# A helical minibinder against 2-nitropropane dioxygenase

The target is a 2-nitropropane dioxygenase from the Terrabacteria group, and the binder has 92 residues.

Target sequence: MLTTQITQTYHLTTPIISAGMAFVATPKLAAAVSNAGGMGTFSAFMSPPEELRALIRQTRSLSDRPFGIDFITAAANDDHIAICMAERVPVVIFFWSFPPLDWVTQLQNAGVKVWMQVGSLAEATQAKAQGFDAIIAQGQEGGGHNRSEASIFSLLPAICREVAPIPVIAAGGIIDGRGLVAALALGAEAVWCGTRFLASEEAYAHPEYKARVVTATVGDTTRTTLFGPEMPGQLMRVLRNLAVNQWGDRVADATKHGPTQPAIGSTILGGQALPMPKFSAILPTPDTSGDFEEMCLTAGESSGNITAIKSARDILWEMENEALDLLTYRLQAITKEQNLMAAG

Starting binder: MITEEEIEEGAEEFEERLEKILEKANDPNFPENPPDIALELFELFVFFVFFVDDVEREGIGGGPFDEKREKYQELVDWWMDLLEKLMKKLRQ

Co-folded model of the target and the binder:
Amino acid sequence: MLTTQITQTYHLTTPIISAGMAFVATPKLAAAVSNAGGMGTFSAFMSPPEELRALIRQTRSLSDRPFGIDFITAAANDDHIAICMAERVPVVIFFWSFPPLDWVTQLQNAGVKVWMQVGSLAEATQAKAQGFDAIIAQGQEGGGHNRSEASIFSLLPAICREVAPIPVIAAGGIIDGRGLVAALALGAEAVWCGTRFLASEEAYAHPEYKARVVTATVGDTTRTTLFGPEMPGQLMRVLRNLAVNQWGDRVADATKHGPTQPAIGSTILGGQALPMPKFSAILPTPDTSGDFEEMCLTAGESSGNITAIKSARDILWEMENEALDLLTYRLQAITKEQNLMAAG
Amino acid sequence: MITEEEIEEGAEEFEERLEKILEKANDPNFPENPPDIALELFELFVFFVFFVDDVEREGIGGGPFDEKREKYQELVDWWMDLLEKLMKKLRQ
Repeated sequence: MLTTQITQTYHLTTPIISAGMAFVATPKLAAAVSNAGGMGTFSAFMSPPEELRALIRQTRSLSDRPFGIDFITAAANDDHIAICMAERVPVVIFFWSFPPLDWVTQLQNAGVKVWMQVGSLAEATQAKAQGFDAIIAQGQEGGGHNRSEASIFSLLPAICREVAPIPVIAAGGIIDGRGLVAALALGAEAVWCGTRFLASEEAYAHPEYKARVVTATVGDTTRTTLFGPEMPGQLMRVLRNLAVNQWGDRVADATKHGPTQPAIGSTILGGQALPMPKFSAILPTPDTSGDFEEMCLTAGESSGNITAIKSARDILWEMENEALDLLTYRLQAITKEQNLMAAG
Repeated sequence: MITEEEIEEGAEEFEERLEKILEKANDPNFPENPPDIALELFELFVFFVFFVDDVEREGIGGGPFDEKREKYQELVDWWMDLLEKLMKKLRQ
């Protein structure tokens, strides 16, 4: 069993955490990951406070294990925080902007652990100063919204040294036991996986979206500001498709002409059927229909190494066993081969 | 770099767009199934969320703009209440 500061503090059997992916990371996915011995995270993006309470209760109906709630900070309010305290949520994660300091202290005083996701050394230094219980370091490899300054291989050791002794959780490009061992070797206490769990049975993503992750090859993602003209200039890592290939170098043109283009499909958002505009940042869910070559398909660089859709349980089991196999046999075999030659 | 003028302009744009949504939602001739309102609410919500992020990224959130951040949080509160009410209305 892999034992880290994170597994000990949060009572996990493996240091693997599923990311709170907007649209995709529902209570079903979070519960499945937590039941398998990691920690699941669901997204509270666009959830009003009463919906948040319902999502918490739903998660608990499916699992008695620890879980987290991911907030885009600016979309949270005092009622969200009060609900997290009243429901005694195990972990609250803030992403994209820093929360007010009094939210962090209120949550911590109520026994709620508070994490911050960062993409730079400067942000990590600020997170340390504000006293978060853990810091998620997202490298440029990460799917979805991503303004990270460096790859995880470089970013992670720097952040670990800067924020010690706060545990650091590695995010971006980690989909298997090799990535897990590499992250631990670089100083991480756990891994935060988005794309690997996007390609899971439990993820609330359209089957074509999951299939595109599985069929991707290395180099099939890019960071772009093409999607979400309502939030201009915000970088996302997405799978390359016809929209990206045609418009990725012409974002100013895309932004100007997108509102006049035909809808590229339809979906359900907030219980309401609506057309999907061209270049929308709305991700395809099981309720979505339309042209996936035109849609925003966020995914990390490691998509090229994901070859199958699997249950959350099988993903965790395989990652843990591959990590243990690498530590126990592959690295030992490298040392044994050298020792046998010397003894010979 | 975002300026104080750009922050004020962003807040004004948010309020203007929200008022237009409210006018549509309260129009007695409002369509029975108004997908445009839901899409406009989504787009306005995303605009607001990332506008606040731009303010925070420039380091303004911990300094002289803390009071402006509280104003924006009040708008988030109002937005969430409005979204919940509108979703109930559209589900009928």

The binder sits on a loop-rich surface, using its second and third helices. Helix 2 presents a hydrophobic stripe of F42, F45, V46, V49 and F50, followed by the charged D53 and R57. Helix 3 runs alongside, with D77 hydrogen-bonded to the target's N77 and M80 against the target's A75 and H80.

All structures and outcomes here are computational predictions, with no experiment behind them. Each variant is built on the best design so far, the incumbent, and compared with it. Replacements are always in the binder.

## The middle of helix 2

F50->N + M87->T likely makes the binder looser than the incumbent. The F50 ring lies among the target's W96, H145, M231 and Q234, while M87, on helix 3, rests on the target's G270. The variant cannot be placed reliably, so its contacts are unknown. A small amide is probably a poor substitute for a ring in that pocket, though shortening M87 may also contribute.

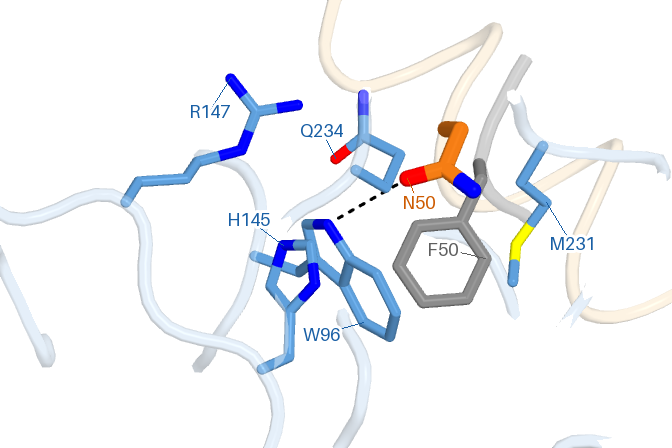
F50->N beside the target's W96, H145, R147, M231 and Q234, with the old side chain gray, the new one orange and target residues blue. Only one of the repeated predictions is pictured each time, with dashes for its possible hydrogen bonds; the text counts only contacts that most of the models share.

The predicted affinity of the F50->G + R57->N variant comes out behind the incumbent's, again with an uncertain placement. Glycine offers the pocket no side chain and tends to destabilize a helix. Asparagine gives up the charge behind R57's salt bridge to the target's E123, although that charge also sits awkwardly near the target's R147. Either replacement could be responsible.

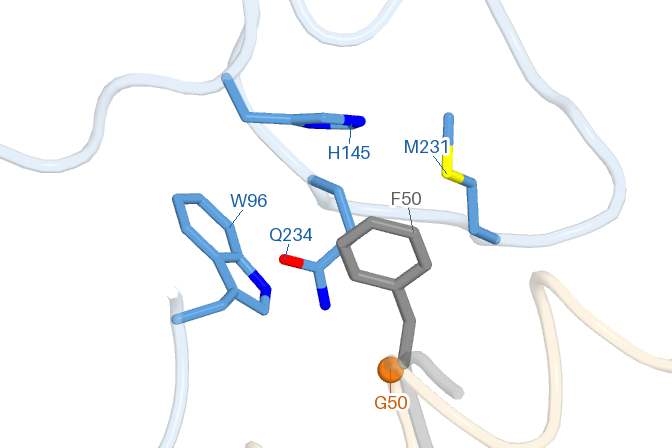
F50->G, laid onto the earlier design's pose, with the target's W96, H145, M231 and Q234.

Basically, E43->H + F45->N + F50->L pushes predicted binding downward, leaving no dependable pose. In the incumbent, E43 lies against the like-charged target E230, and the binder's F45 meets the target's own F45, M46 and A75. Leucine keeps position 50 hydrophobic, but with two rings removed at once, we cannot tell whether it would suffice.

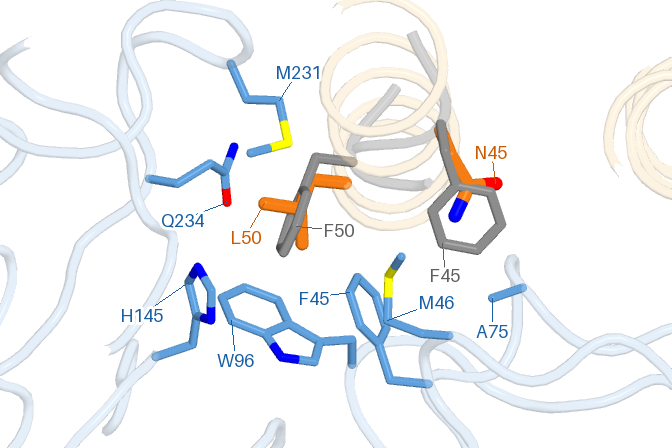
F50->L and F45->N with the target's F45, M46, A75, W96, H145, M231 and Q234.

E43->N + F45->Y + Q73->Y is expected to loosen the binder's hold. Tyrosine at 45 brings a hydroxyl to a largely nonpolar patch. On helix 3, tyrosine displaces a glutamine that hydrogen-bonds to the backbone of target A76 and touches target N77 and W103. The pose is unresolved, and either change might outweigh any relief from neutralizing E43.

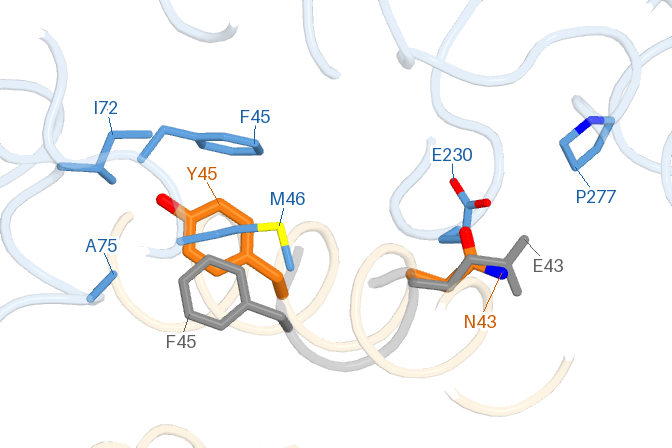
F45->Y and E43->N near the target's F45, M46, I72, A75, E230 and P277.

## Helix 3 near the target's P100

The computed affinity of the R69->L variant comes out about even with the incumbent's. The arginine only grazes the target's T73, F98 and P100, and leucine finds no lasting partner, so little seems to be at stake. Farther along, the binder's L90 picks up the target's Q272, but the starting design stays in place.

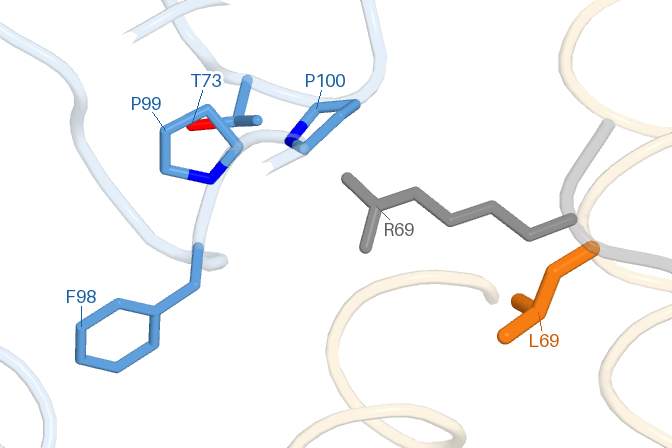
R69->L with the target's T73, F98, P99 and P100.

N33->Y + R69->I moves predicted binding essentially nowhere. N33, in a binder loop, merely brushes the target's Q272, and neither new side chain settles against the target. The binder's M87 trades target G270 for E51. Hydrophobic groups presumably earn nothing without a surface to cover, and neither is kept.

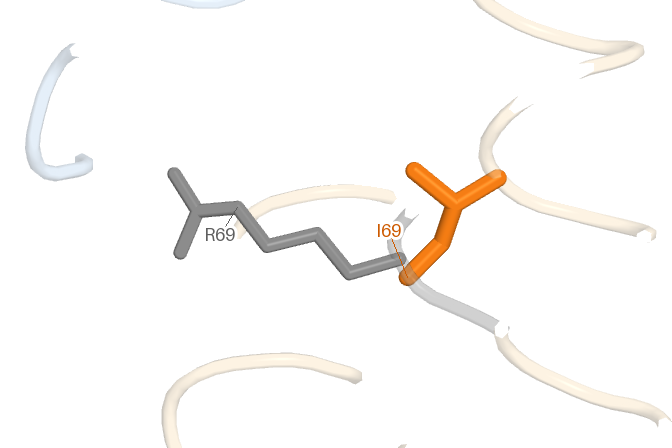
R69->I, with the old binder laid onto the new pose and no target residue close enough to draw.

## The phenylalanines of helix 2

F42->S + E43->K likely gives a looser binder than the incumbent. F42 nestles among the target's F23, M46, L269 and I282, a hydrophobic cluster that serine is too small and polar to fill. Lysine could in principle pair with target E230, but no convincing pose emerges to show it. I suspect the lost ring, although the replacements are not tested apart.

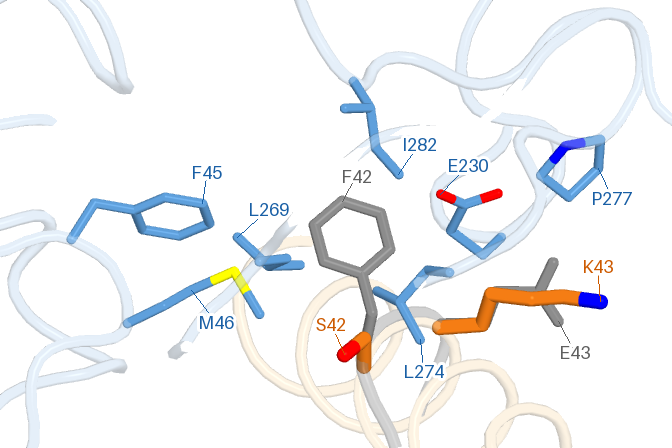
F42->S and E43->K with the target's F45, M46, E230, L269, L274, P277 and I282.

In predicted affinity, the F45->Y + F50->G variant falls behind the incumbent. It adds a hydroxyl to the ring facing target F45 and M46, removes the ring facing target W96, and cannot be positioned with confidence. Both replacements have appeared in other losing combinations, which casts suspicion on each without separating them.

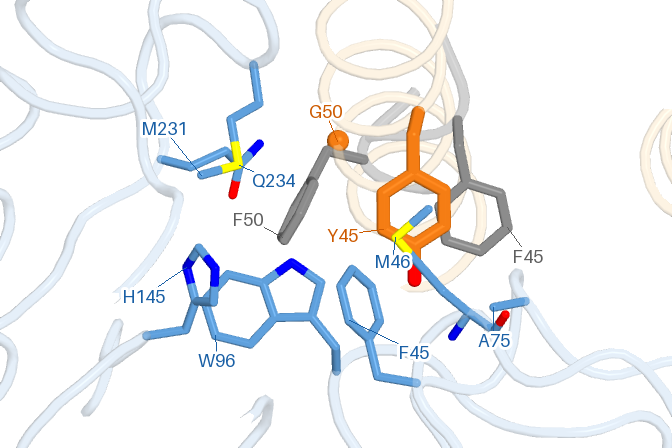
F45->Y and F50->G, laid onto the earlier design's pose, with the target's F45, M46, A75, W96, H145, M231 and Q234.

## Around the target's A75 and S97

M80->Y pushes predicted binding upward. Methionine touches the target's A75 and H80. Tyrosine keeps H80, extends across target S47, P48 and P49, and hydrogen-bonds to the backbone of A75. Aromatic rings sit well against prolines, and here the hydroxyl has a partner too, which plausibly explains the gain. This single replacement is carried forward in the new incumbent.

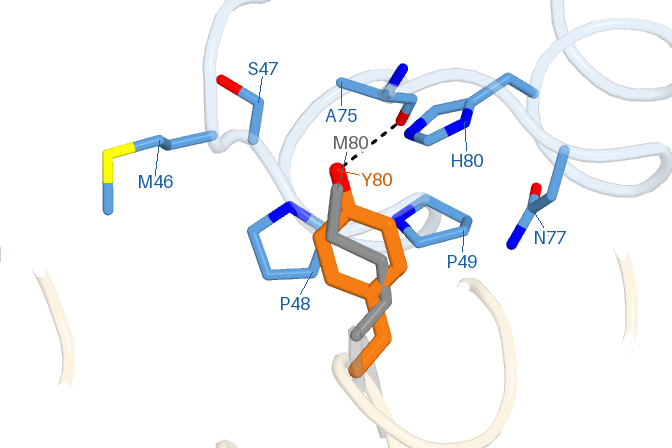
M80->Y with the target's M46, S47, P48, P49, A75, N77 and H80.

V46->L + E56->M likely makes the binder tighter still. On helix 2, leucine retains valine's contacts with target E230 and M231 and also reaches target F45. Methionine keeps glutamate's contact with target S97 and adds T73 and A74, while the binder's D53 gains hydrogen bonds to S97. Better nonpolar coverage is a reasonable reading, though the credit cannot be divided. Both replacements stay.

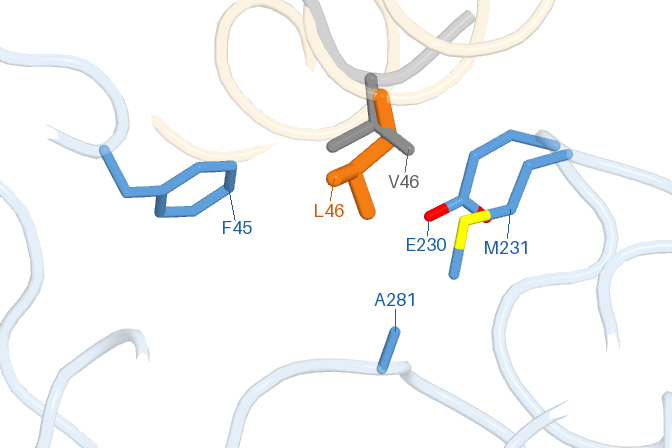
V46->L with the target's F45, E230, M231 and A281.

The predicted affinity of the F45->R + F47->Y + D53->R variant comes out far behind the incumbent's, with no trustworthy pose. D53 lies against target W96, hydrogen-bonds to S97 and forms a salt bridge with R147, so arginine would set like charges together. The other arginine puts a charge where the binder's F45 meets nonpolar groups. F47 only skims target E230, making it the least likely culprit.

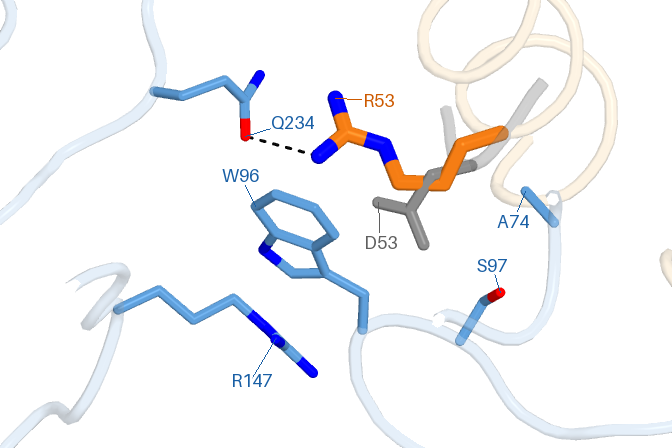
D53->R with the target's A74, W96, S97, R147 and Q234.

## The target's Q272 and R147 flanks

A38->M + I60->Q nudges the model toward stronger binding. Early in helix 2, methionine lies against the target's Q272, as alanine does. In the loop after that helix, I60 touches target Q126, whereas glutamine has no persistent contact here. Elsewhere, the binder's F42 gains target F45 and its E84 gains target P48. The replaced residues' own contacts do not explain the improvement, but both join the incumbent.

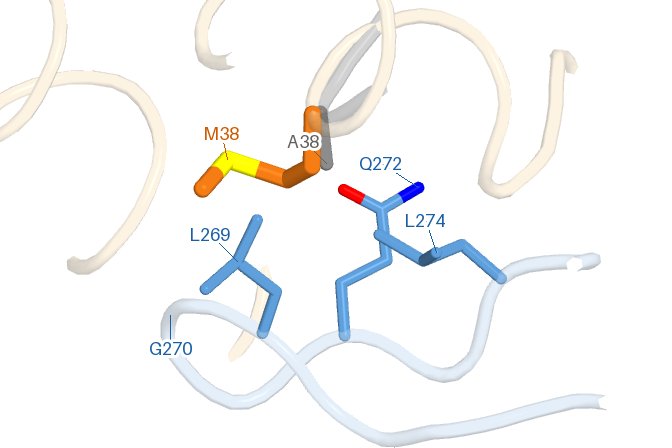
A38->M with the target's L269, G270, Q272 and L274.

P35->G + V52->T likely leaves the binder neither tighter nor looser. Proline and glycine both make only glancing contact with the target strand around Q272 to L274, and threonine, similar in shape to valine, keeps target A74. The binder's P34 and M38 gain contacts along that strand, while its L46 loses target M231. These shifts may cancel, and the incumbent is unchanged.

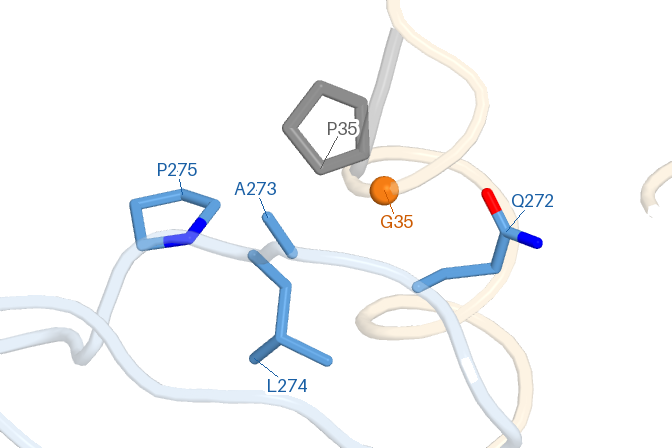
P35->G with the target's Q272, A273, L274 and P275.

Set against the incumbent, the M38->Q + L39->I + D53->Y variant comes out far behind in computed affinity. Glutamine makes position 38 polar, and isoleucine reshapes the side chain lying on target L274 and P277. Tyrosine brings bulk to position 53 and cannot form the salt bridge with target R147. There is no reliable pose to inspect, but both steep declines involve replacing D53, which points toward that aspartate.

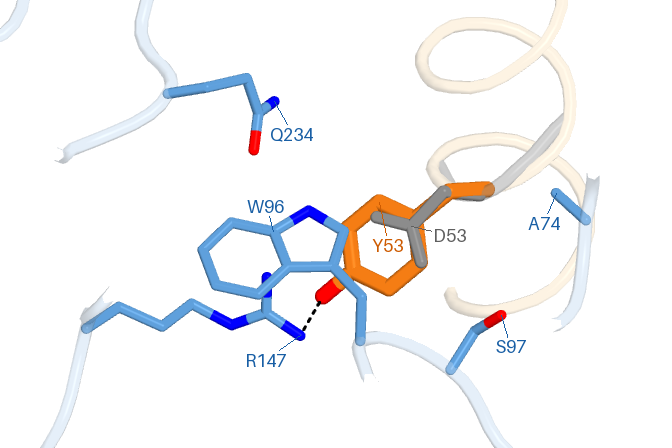
D53->Y with the target's A74, W96, S97, R147 and Q234.

M38->G + D77->A pushes predicted binding downward. Glycine barely reaches target Q272 and L274, and alanine cannot make D77's hydrogen bond to target N77. The binder's M56 also loses target T73, although its V76 gains target A75. Lost packing, the lost hydrogen bond and a less stable helix could each play a part.

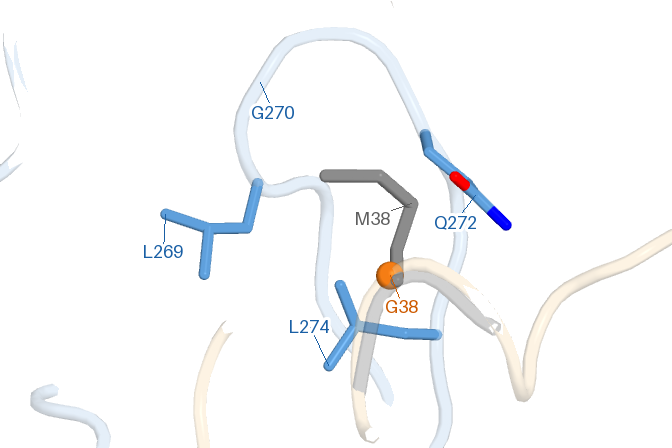
M38->G with the target's L269, G270, Q272 and L274.

D54->F likely makes the binder looser than the incumbent. The aspartate is only just in touch with target R147 and Q234, and the ring finds no stable contact. The binder's F50 exchanges target H145 for P232, V49 gains target W96, and L39 loses target L274. Perhaps the negative charge helps near R147, or the ring unsettles the neighboring packing.

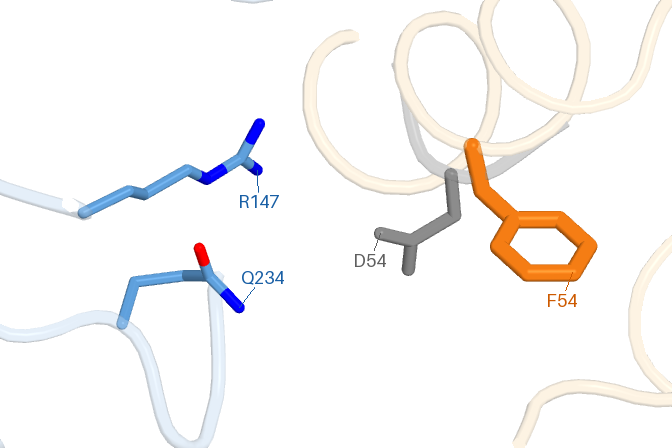
D54->F with the target's R147 and Q234.

## Helix 3 along the target's P48 and G270

The predicted affinity of the P35->G + L83->Y + L90->I variant comes out ahead of the incumbent's. L83 touches target P48, while tyrosine spans M46, P48 and G270. Isoleucine keeps leucine's contact with target Q272, and position 35 stays marginal, though the binder's P34 gains target Q272 and M38 gains target L274. The broader reach of Y83 is the most obvious explanation, but it is not isolated. All three are carried forward.

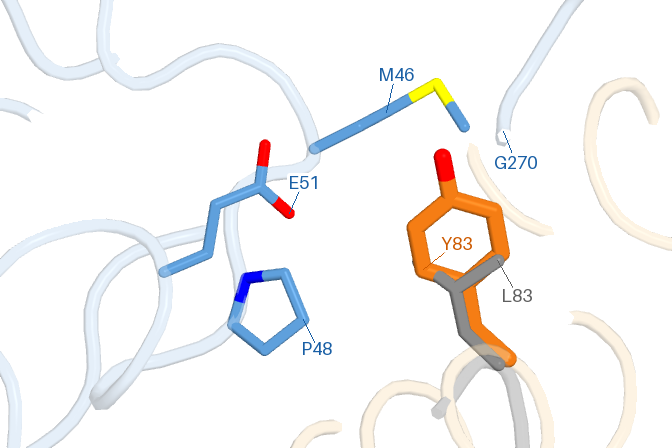
L83->Y with the target's M46, P48, E51 and G270.

## The assembled interface

That variant is the best overall, predicted to bind far better than the start, with a confidently modelled interface. It carries P35->G + A38->M + V46->L + E56->M + I60->Q + M80->Y + L83->Y + L90->I. In this model, the binder's Q60 does hydrogen-bond to target Q126, and its R69 forms salt bridges with target D78 and D102.

Final binder: MITEEEIEEGAEEFEERLEKILEKANDPNFPENPGDIMLELFELFLFFVFFVDDVMREGQGGGPFDEKREKYQELVDWWYDLYEKLMKKIRQ

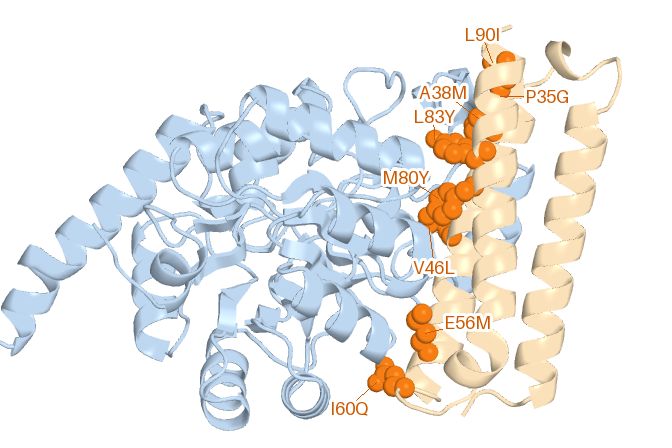
The final complex, with the target pale blue, the binder pale orange and side chains that differ from the start as orange spheres.

The predictions favor keeping the binder's phenylalanines at 42, 45 and 50, which face the target's F23, F45, M46 and W96, although none is tested alone. They also favor aspartate at 53, paired with target S97 and R147, and retaining D54 and D77. Around that core, they favor longer hydrophobic side chains at 38, 46 and 56, and tyrosines at 80 and 83 over the target's M46 to P49 loop. Y80 has the cleanest support.

They argue against small, polar or charged substitutes for the central rings, and against positive charge or aromatic bulk facing target R147. Added hydrophobic groups appear to pay where they reach target surface, and bring no predicted benefit at binder positions 33 and 69.